# Fitting a nanobody to a charged site on a DUF559 protein

The site considered here, on a bacterial DUF559 domain-containing protein, mixes arginines and acidic side chains with a few nonpolar surfaces. A binder that covers it displaces water from charged groups, so it must offer them new partners without bringing like charges too close.

Target sequence: MKQRAQDLRRNMTDAENRMWYYLRNRRLDGYKFVREHVIGNYIADFVCREKKLIVEIDGGQHMDAIAYDSFRTKELESRGYRVLRIWNHEVFTNIQGVMDSILNLLKT

Starting nanobody (VHH) sequence: EVQVVESGGGLVQPGGSLRLSCAASGFTSGLTSRYVAWYRQAPGNQHERVAIISRRGAAAYPDSVKGRFTISRDNAKNTGYLQMNSLKSEDTAVYYCARIFGSLSGPYRYAIWGQGTQVTVSS

The predicted pose of the binder on its target:
Amino acid sequence: MKQRAQDLRRNMTDAENRMWYYLRNRRLDGYKFVREHVIGNYIADFVCREKKLIVEIDGGQHMDAIAYDSFRTKELESRGYRVLRIWNHEVFTNIQGVMDSILNLLKT
Amino acid sequence: EVQVVESGGGLVQPGGSLRLSCAASGFTSGLTSRYVAWYRQAPGNQHERVAIISRRGAAAYPDSVKGRFTISRDNAKNTGYLQMNSLKSEDTAVYYCARIFGSLSGPYRYAIWGQGTQVTVSS
């Protein structure tokens, strides 16, 4: 019980670090990403500023009560950003699919 | 076992300053939250996030406190801080620290909250 709760807390940090490994240093087709980028009153996980694409890691499969901040999404979109949400599970199990999804949006 | 405890609240005159602290314990050694955030709630109002800071130090604030409040964190001590300057009567509220491990946007949000500390700004 205690170890599983601590594993869940660590999983989001590990997913963030894994995503950054693939995005840093223009590794994804030469596009520049920054992490923990401030936009208005919000901090975005990963941002390609050139393409106004935000990539966010979401851990949602363990919660039934939704504390979803729809104002955050609307505010980011009002500033011209597209927001792609990636389940943390997919970062561990299908990183190639995650990168392909990001690339598809970057090239649109 | 896991605890988040706020301190540093109190009574202060308008224009004064307070520094709140947010200590966390009971986590695995070396583990710290992705974010530390401060919320406040006055009676009859919904809570409002007044500051948030990432592990790497990126910080964001709503316009109501921007320029007056500064959030910081010491990851080695697993402690967060809120420096509140130029306090106004409308800043009177219970201030809560949240240690956020999950997403800020989406169906999942894992956070551990403290019990709150009262801040009262009155002449």

All structures and outcomes below come from a structure prediction model, and real binding may differ. Residues are numbered sequentially along each chain, not by an antibody scheme.

At the start, the binder's R34 in CDR1 forms salt bridges with target E16 and D45. In CDR2, its R55 also pairs with target E16, and its I52 rests on target I43. CDR3 reaches target R9, E56 and H62, among others. Each trial mutates the baseline, meaning the best design so far.

## Trial 1: L31F/Y35H/L104D

With L31F/Y35H/L104D, computed binding goes up. In CDR1, F31 lies against target R9, R10 and T13, a stretch that leucine hardly reaches, while H35 gives up tyrosine's hydrogen bond to target D45 and only grazes I43. In CDR3, D104 replaces a loosely placed leucine, hydrogen-bonding to the backbone of target I43 and, through its own backbone, to R72.

The gains at 31 and 104 plausibly outweigh the lost bond, though their shares cannot be separated here. All three mutations enter the baseline.

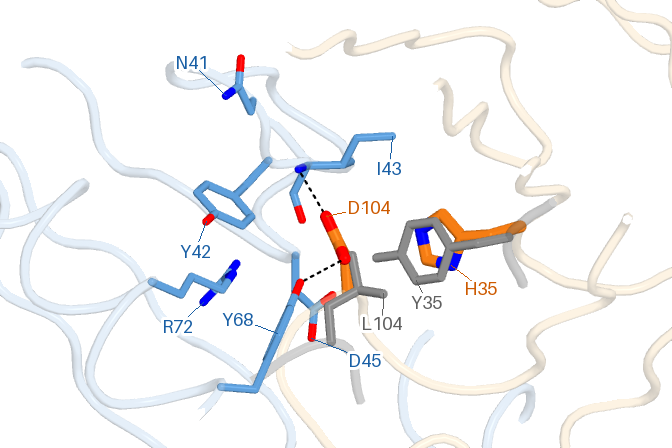
L104D and Y35H near target I43, D45 and R72, with old side chains in gray, new ones in orange and target residues in blue. Here and below, any dashes link polar atoms that lie close in one sampled model; the text counts only contacts that most of the models share.

## Trial 2: H35Y/F101L/D104S

The combination H35Y/F101L/D104S ranks worse and is set aside. Binder Y35 regains its bond to target D45, and L101 in CDR3 touches target A5 as well as R9. Binder S104 keeps the bond to the target I43 backbone but loses the packing there and the bond to R72. The pose also shifts, making blame hard to assign. Restoring an attractive contact does not guarantee a better design.

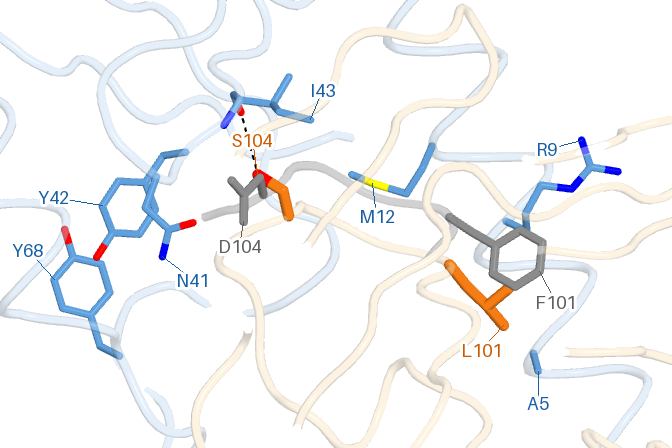
D104S and F101L, with target residues including A5, R9 and I43.

## Trial 3: H35L

H35L alone is predicted to be deleterious, so histidine stays. Both side chains only brush target I43, and binder P107 even gains contact with target Y68. The contacts do not explain this result.

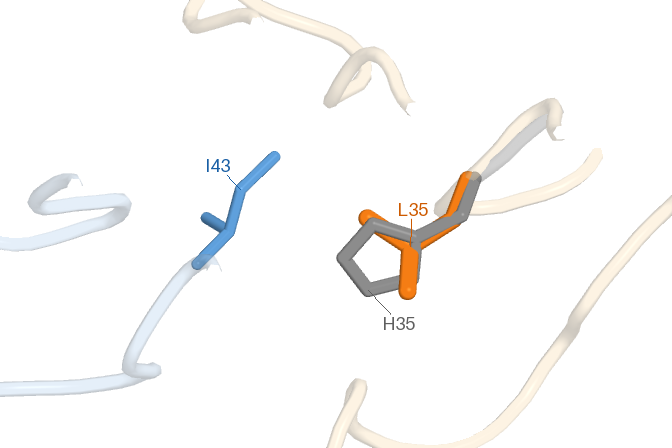
H35L beside target I43.

## Trial 4: R109G

R109G is predicted to be beneficial and is carried forward. This CDR3 arginine forms a salt bridge with target D64, whereas glycine makes no lasting contact. Nearby, however, binder P107 and Y108 settle against target Y68 and A65 respectively, and binder R56 gains a salt bridge with target E36. Glycine may let the loop fit the target helix more closely, which could be worth more than the original ion pair.

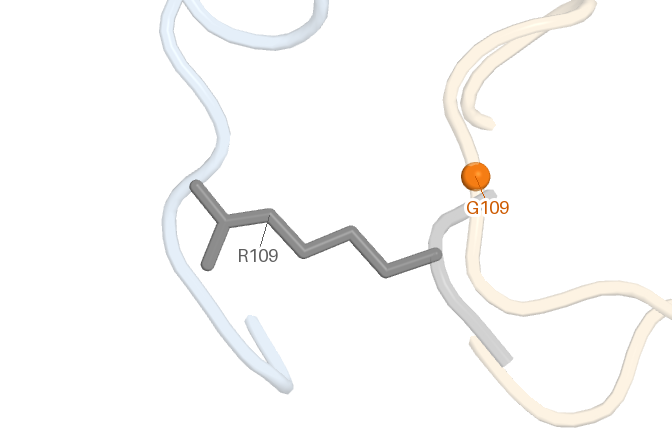
R109G, with the old binder laid onto the new pose and no target residue near enough to draw.

## Trial 5: R55E/P107L/Y110H

Computed binding goes down with R55E/P107L/Y110H, and the baseline stands. Reversing the charge at binder position 55 trades a hydrogen bond to target T13 and a salt bridge with E16 for a bridge with R9. In CDR3, L107 still meets target Y68, while position 110 moves from target R9 to L8. Removing a partner of E16 is a likely cost, although the other mutations may contribute.

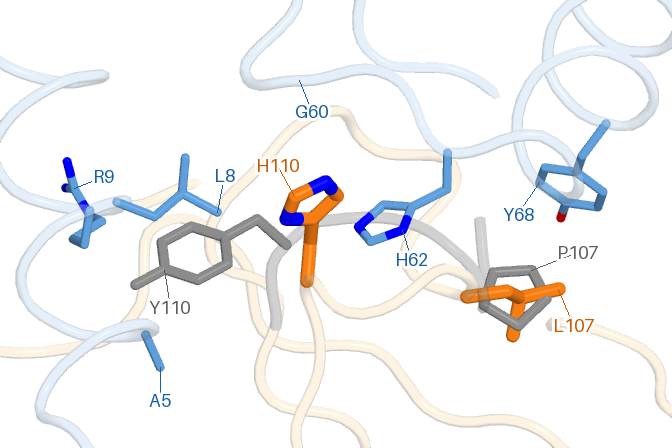
Y110H and P107L, with target residues including L8, R9 and Y68.

## Trial 6: H35F/D104T/S105R

H35F/D104T/S105R ranks about the same and is not adopted. Binder F35 rests on target I43, as histidine does in the current baseline, but T104 loses aspartate's hydrogen bonds. Where serine makes little contact, binder R105 forms salt bridges with target D58 and D69 and lies along Y68, R72 and R85, close to the positive charge of R85. Gains and losses may be cancelling, so the individual mutations need not be neutral.

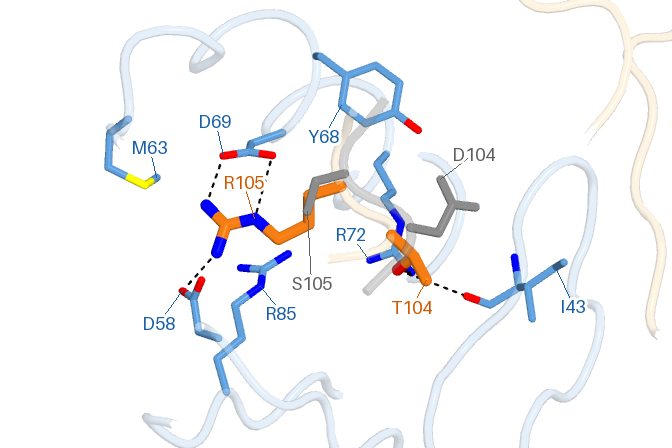
S105R and D104T among target I43, D58, D69, R72 and R85.

## Trial 7: Y108L

Y108L is predicted to be neutral, leaving the baseline unchanged. The CDR3 tyrosine covers target D64, A65 and Y68, whereas leucine merely skims A65. Meanwhile, binder Y110 leaves target R9 and bonds to the backbone of G59. Either the ring at 108 adds little, or the loop's new contacts compensate.

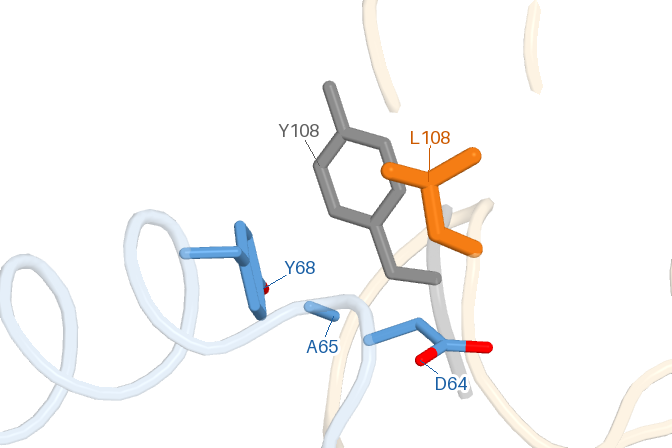
Y108L next to target D64, A65 and Y68.

## Trial 8: F31Y/R56G/P107A

F31Y/R56G/P107A ranks far worse and is dropped. Binder Y31 gains a hydrogen bond to target D14 but loses contact with R9. In CDR2, G56 keeps its backbone bond to target E36 while giving up arginine's salt bridge there and its packing against R35 and E36. Binder A107 no longer holds target Y68.

Contact thins in all three loops, which probably outweighs any relief from separating binder R56 and the like-charged target R35.

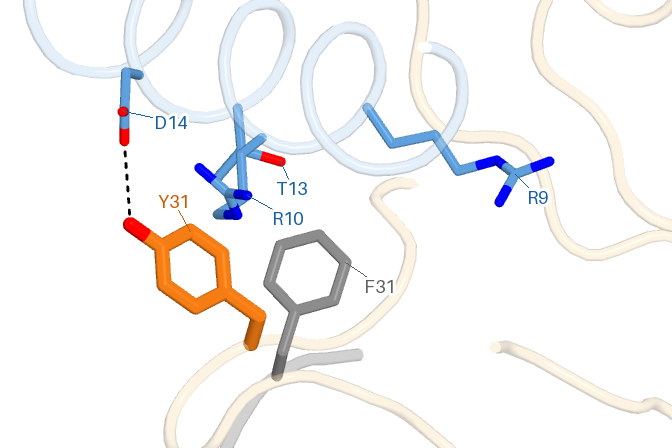
F31Y beside target R9, R10, T13 and D14.

## Trial 9: G26F

G26F lowers computed binding, so glycine remains. This CDR1 glycine sits at the fringe of target Q6, and the much larger phenylalanine finds no steady partner. The contacts offer no clear cause, though the loop may need a backbone shape that glycine adopts more easily.

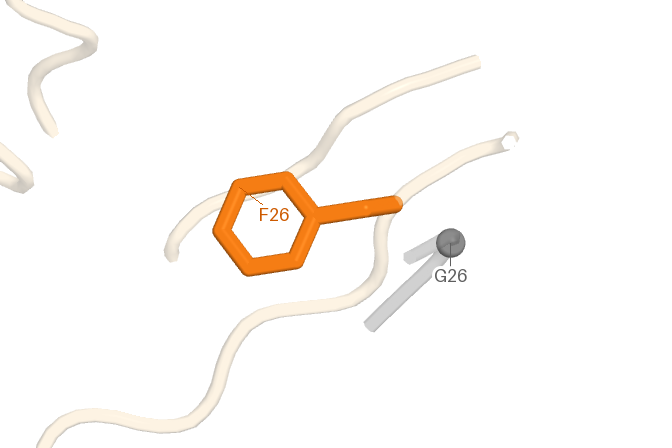
G26F, with no target residue close enough to be shown.

## Trial 10: D104S

On its own, D104S is predicted to be deleterious and is not kept. Serine hydrogen-bonds to target D69, but the links to the target's I43 backbone and R72 disappear. This suggests that aspartate anchors CDR3 better, and that the same mutation contributes to the decline in trial 2.

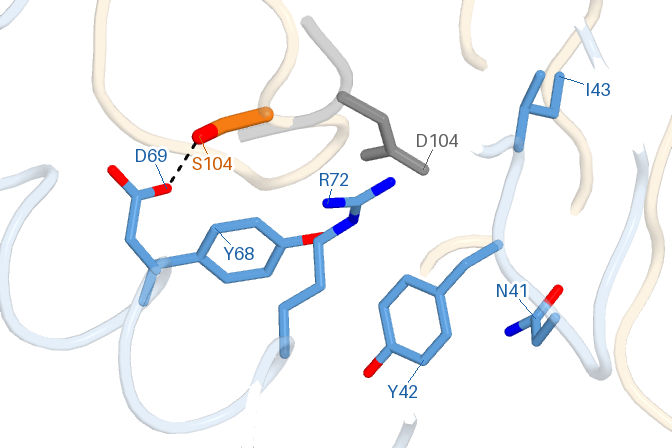
D104S among target residues including I43, D69 and R72.

## Trial 11: F31W

The F31W variant ranks worse, and phenylalanine is retained. Tryptophan still lies on target R10 and T13 but, like tyrosine in trial 8, misses R9. Binder R34 also loses its bond to the backbone of target M12. The plain phenyl ring seems to fit this helical surface better than a larger aromatic group.

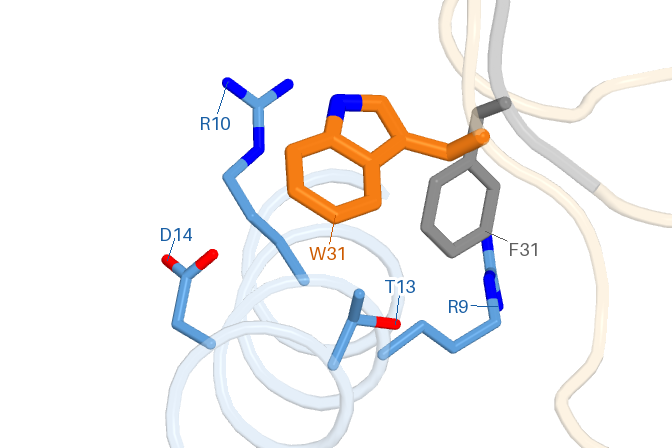
F31W against target R9, R10, T13 and D14.

## Trial 12: R55N/S103V/G106L

Computed binding falls steeply with R55N/S103V/G106L, and none of these mutations is kept. The binder cannot be placed reliably, so its new contacts are unknown. In the baseline, R55 engages target T13 and E16, while S103 and G106 in CDR3 touch the target only lightly. Lost charge and added bulk in the loop are both possible causes.

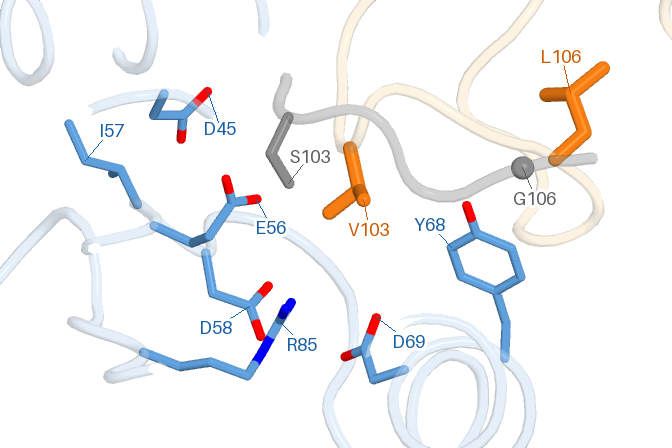
S103V and G106L, with target residues including D45, E56, I57 and Y68.

## Trial 13: G102Y

G102Y is predicted to be strongly deleterious, and the baseline holds. The CDR3 glycine grazes target M12, yet tyrosine gains no stable contact. Instead the pose shifts, and binder R34, H35 and Y108 lose contacts with target M12, I43 and Y68 respectively. There is probably no room for the ring: a residue with few contacts does not necessarily border empty space.

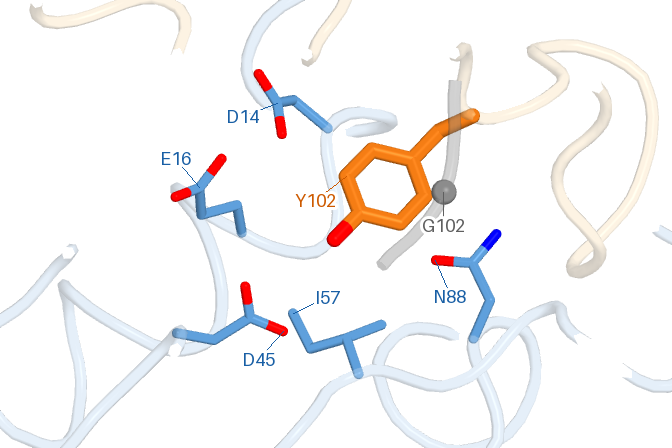
G102Y near target D14, E16, D45, I57 and N88, with the old binder laid onto the new pose.

## Trial 14: R55S

With R55S, computed binding goes down, so arginine stays. Serine loses the hydrogen bond to target T13 and the salt bridge with E16, leaving only a faint touch on E36. This single mutation supports what trials 5 and 12 could only suggest, that position 55 benefits from a long, positive side chain.

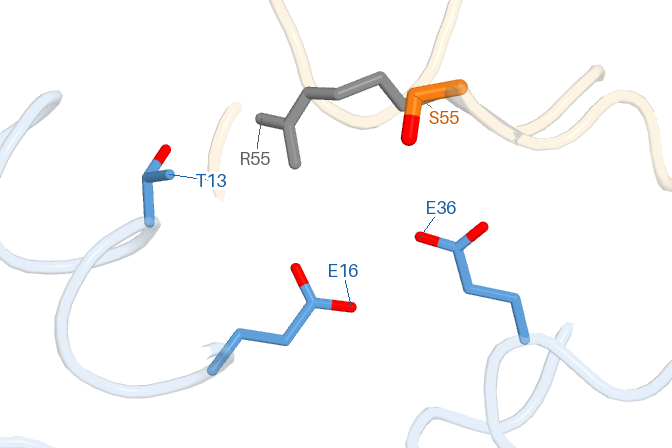
R55S with target T13, E16 and E36.

## Trial 15: Y108N

Y108N leaves computed binding about level and is not carried forward. Asparagine keeps contact with target D64 and A65 but not Y68, and binder Y110 again swaps target R9 for G59. Since both leucine and asparagine are tolerated, position 108 appears not to need an aromatic ring.

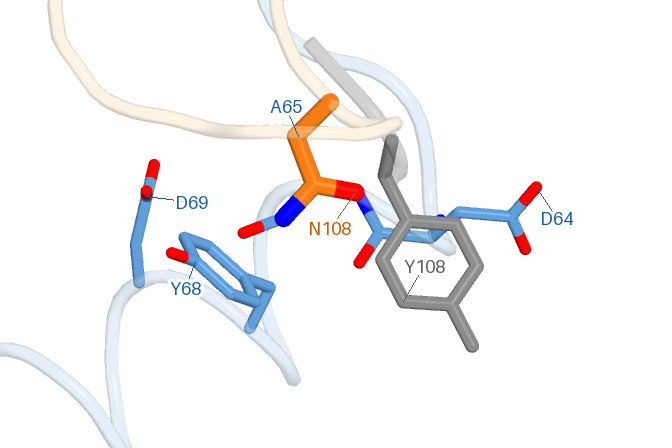
Y108N near target D64, A65, Y68 and D69.

## Trial 16: F101E

F101E ranks worse and is discarded. The binder's phenylalanine lies against target R9. Glutamate might be expected to pair with that arginine, but it only brushes target M12, and binder R34 loses some contact with target M12 and E16. Arginine offers a flat guanidinium group and a hydrocarbon stem as well as a charge, and here nonpolar packing seems to suit it better.

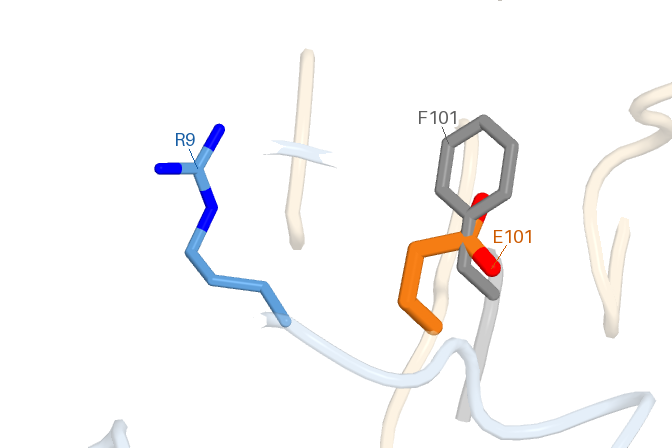
F101E beside target R9.

## Trial 17: S103R

S103R ranks better and joins the baseline. Serine scarcely reaches target D45, E56 and I57, whereas arginine extends from CDR3 to form salt bridges with target E56, D58 and D69. Binder Y108 also gains a backbone-to-backbone hydrogen bond with target H62. The target's R72 and R85 lie close to the new positive charge, but the cluster of carboxylates apparently more than offsets their repulsion.

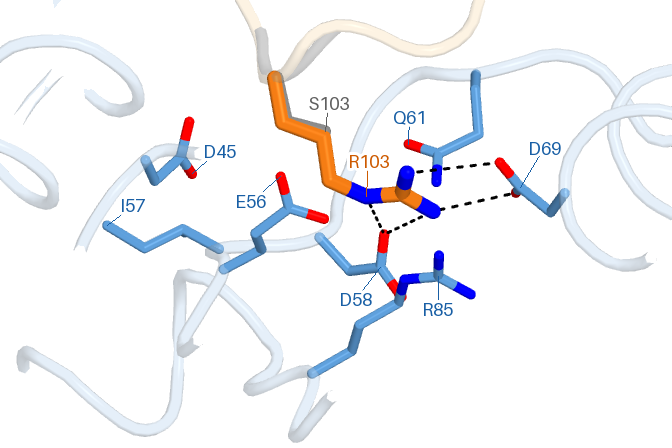
S103R among target residues including E56, D58, D69 and R85.

## The resulting design

The best design overall carries L31F/Y35H/S103R/L104D/R109G. It ranks far better than the start, and its interface is predicted with confidence.

Final sequence: EVQVVESGGGLVQPGGSLRLSCAASGFTSGFTSRHVAWYRQAPGNQHERVAIISRRGAAAYPDSVKGRFTISRDNAKNTGYLQMNSLKSEDTAVYYCARIFGRDSGPYGYAIWGQGTQVTVSS

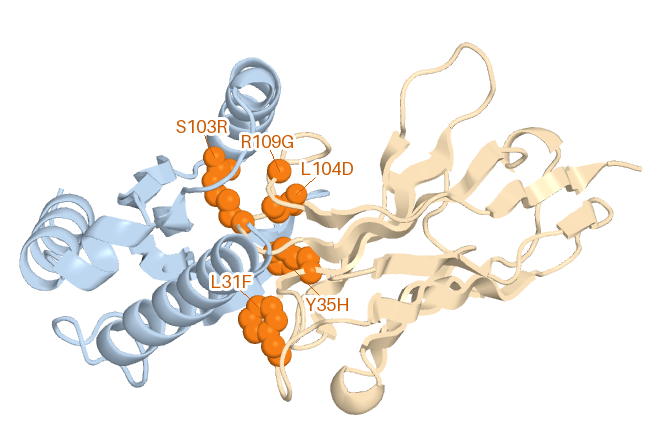
The whole final complex, with the target in pale blue, the binder in pale orange and side chains that differ from the start as orange spheres.

## What this target wants from a binder

The predictions favor long, positive side chains facing the target's acidic groups: binder R55 at target E16, and binder R103 at target E56, D58 and D69. Binder R34 also bridges target E16 and D45, though no trial varies it. At binder position 104, aspartate is preferred to serine, apparently for the hydrogen bonds to target I43 and R72.

Around target R9, the predictions favor phenylalanine at binder positions 31 and 101. Beside target I43, histidine at 35 ranks above leucine, for reasons the contacts leave open. Glycine is preferred to arginine at binder position 109, despite the lost salt bridge, while 108 accepts quite different side chains.

The binder changes to avoid, according to these predictions, are bulky rings in place of G26 or G102, tryptophan at 31, glutamate at 101 and loss of the arginine at 55. Overall, computed binding is best when charges can reach their partners and the loops have room to settle against the target.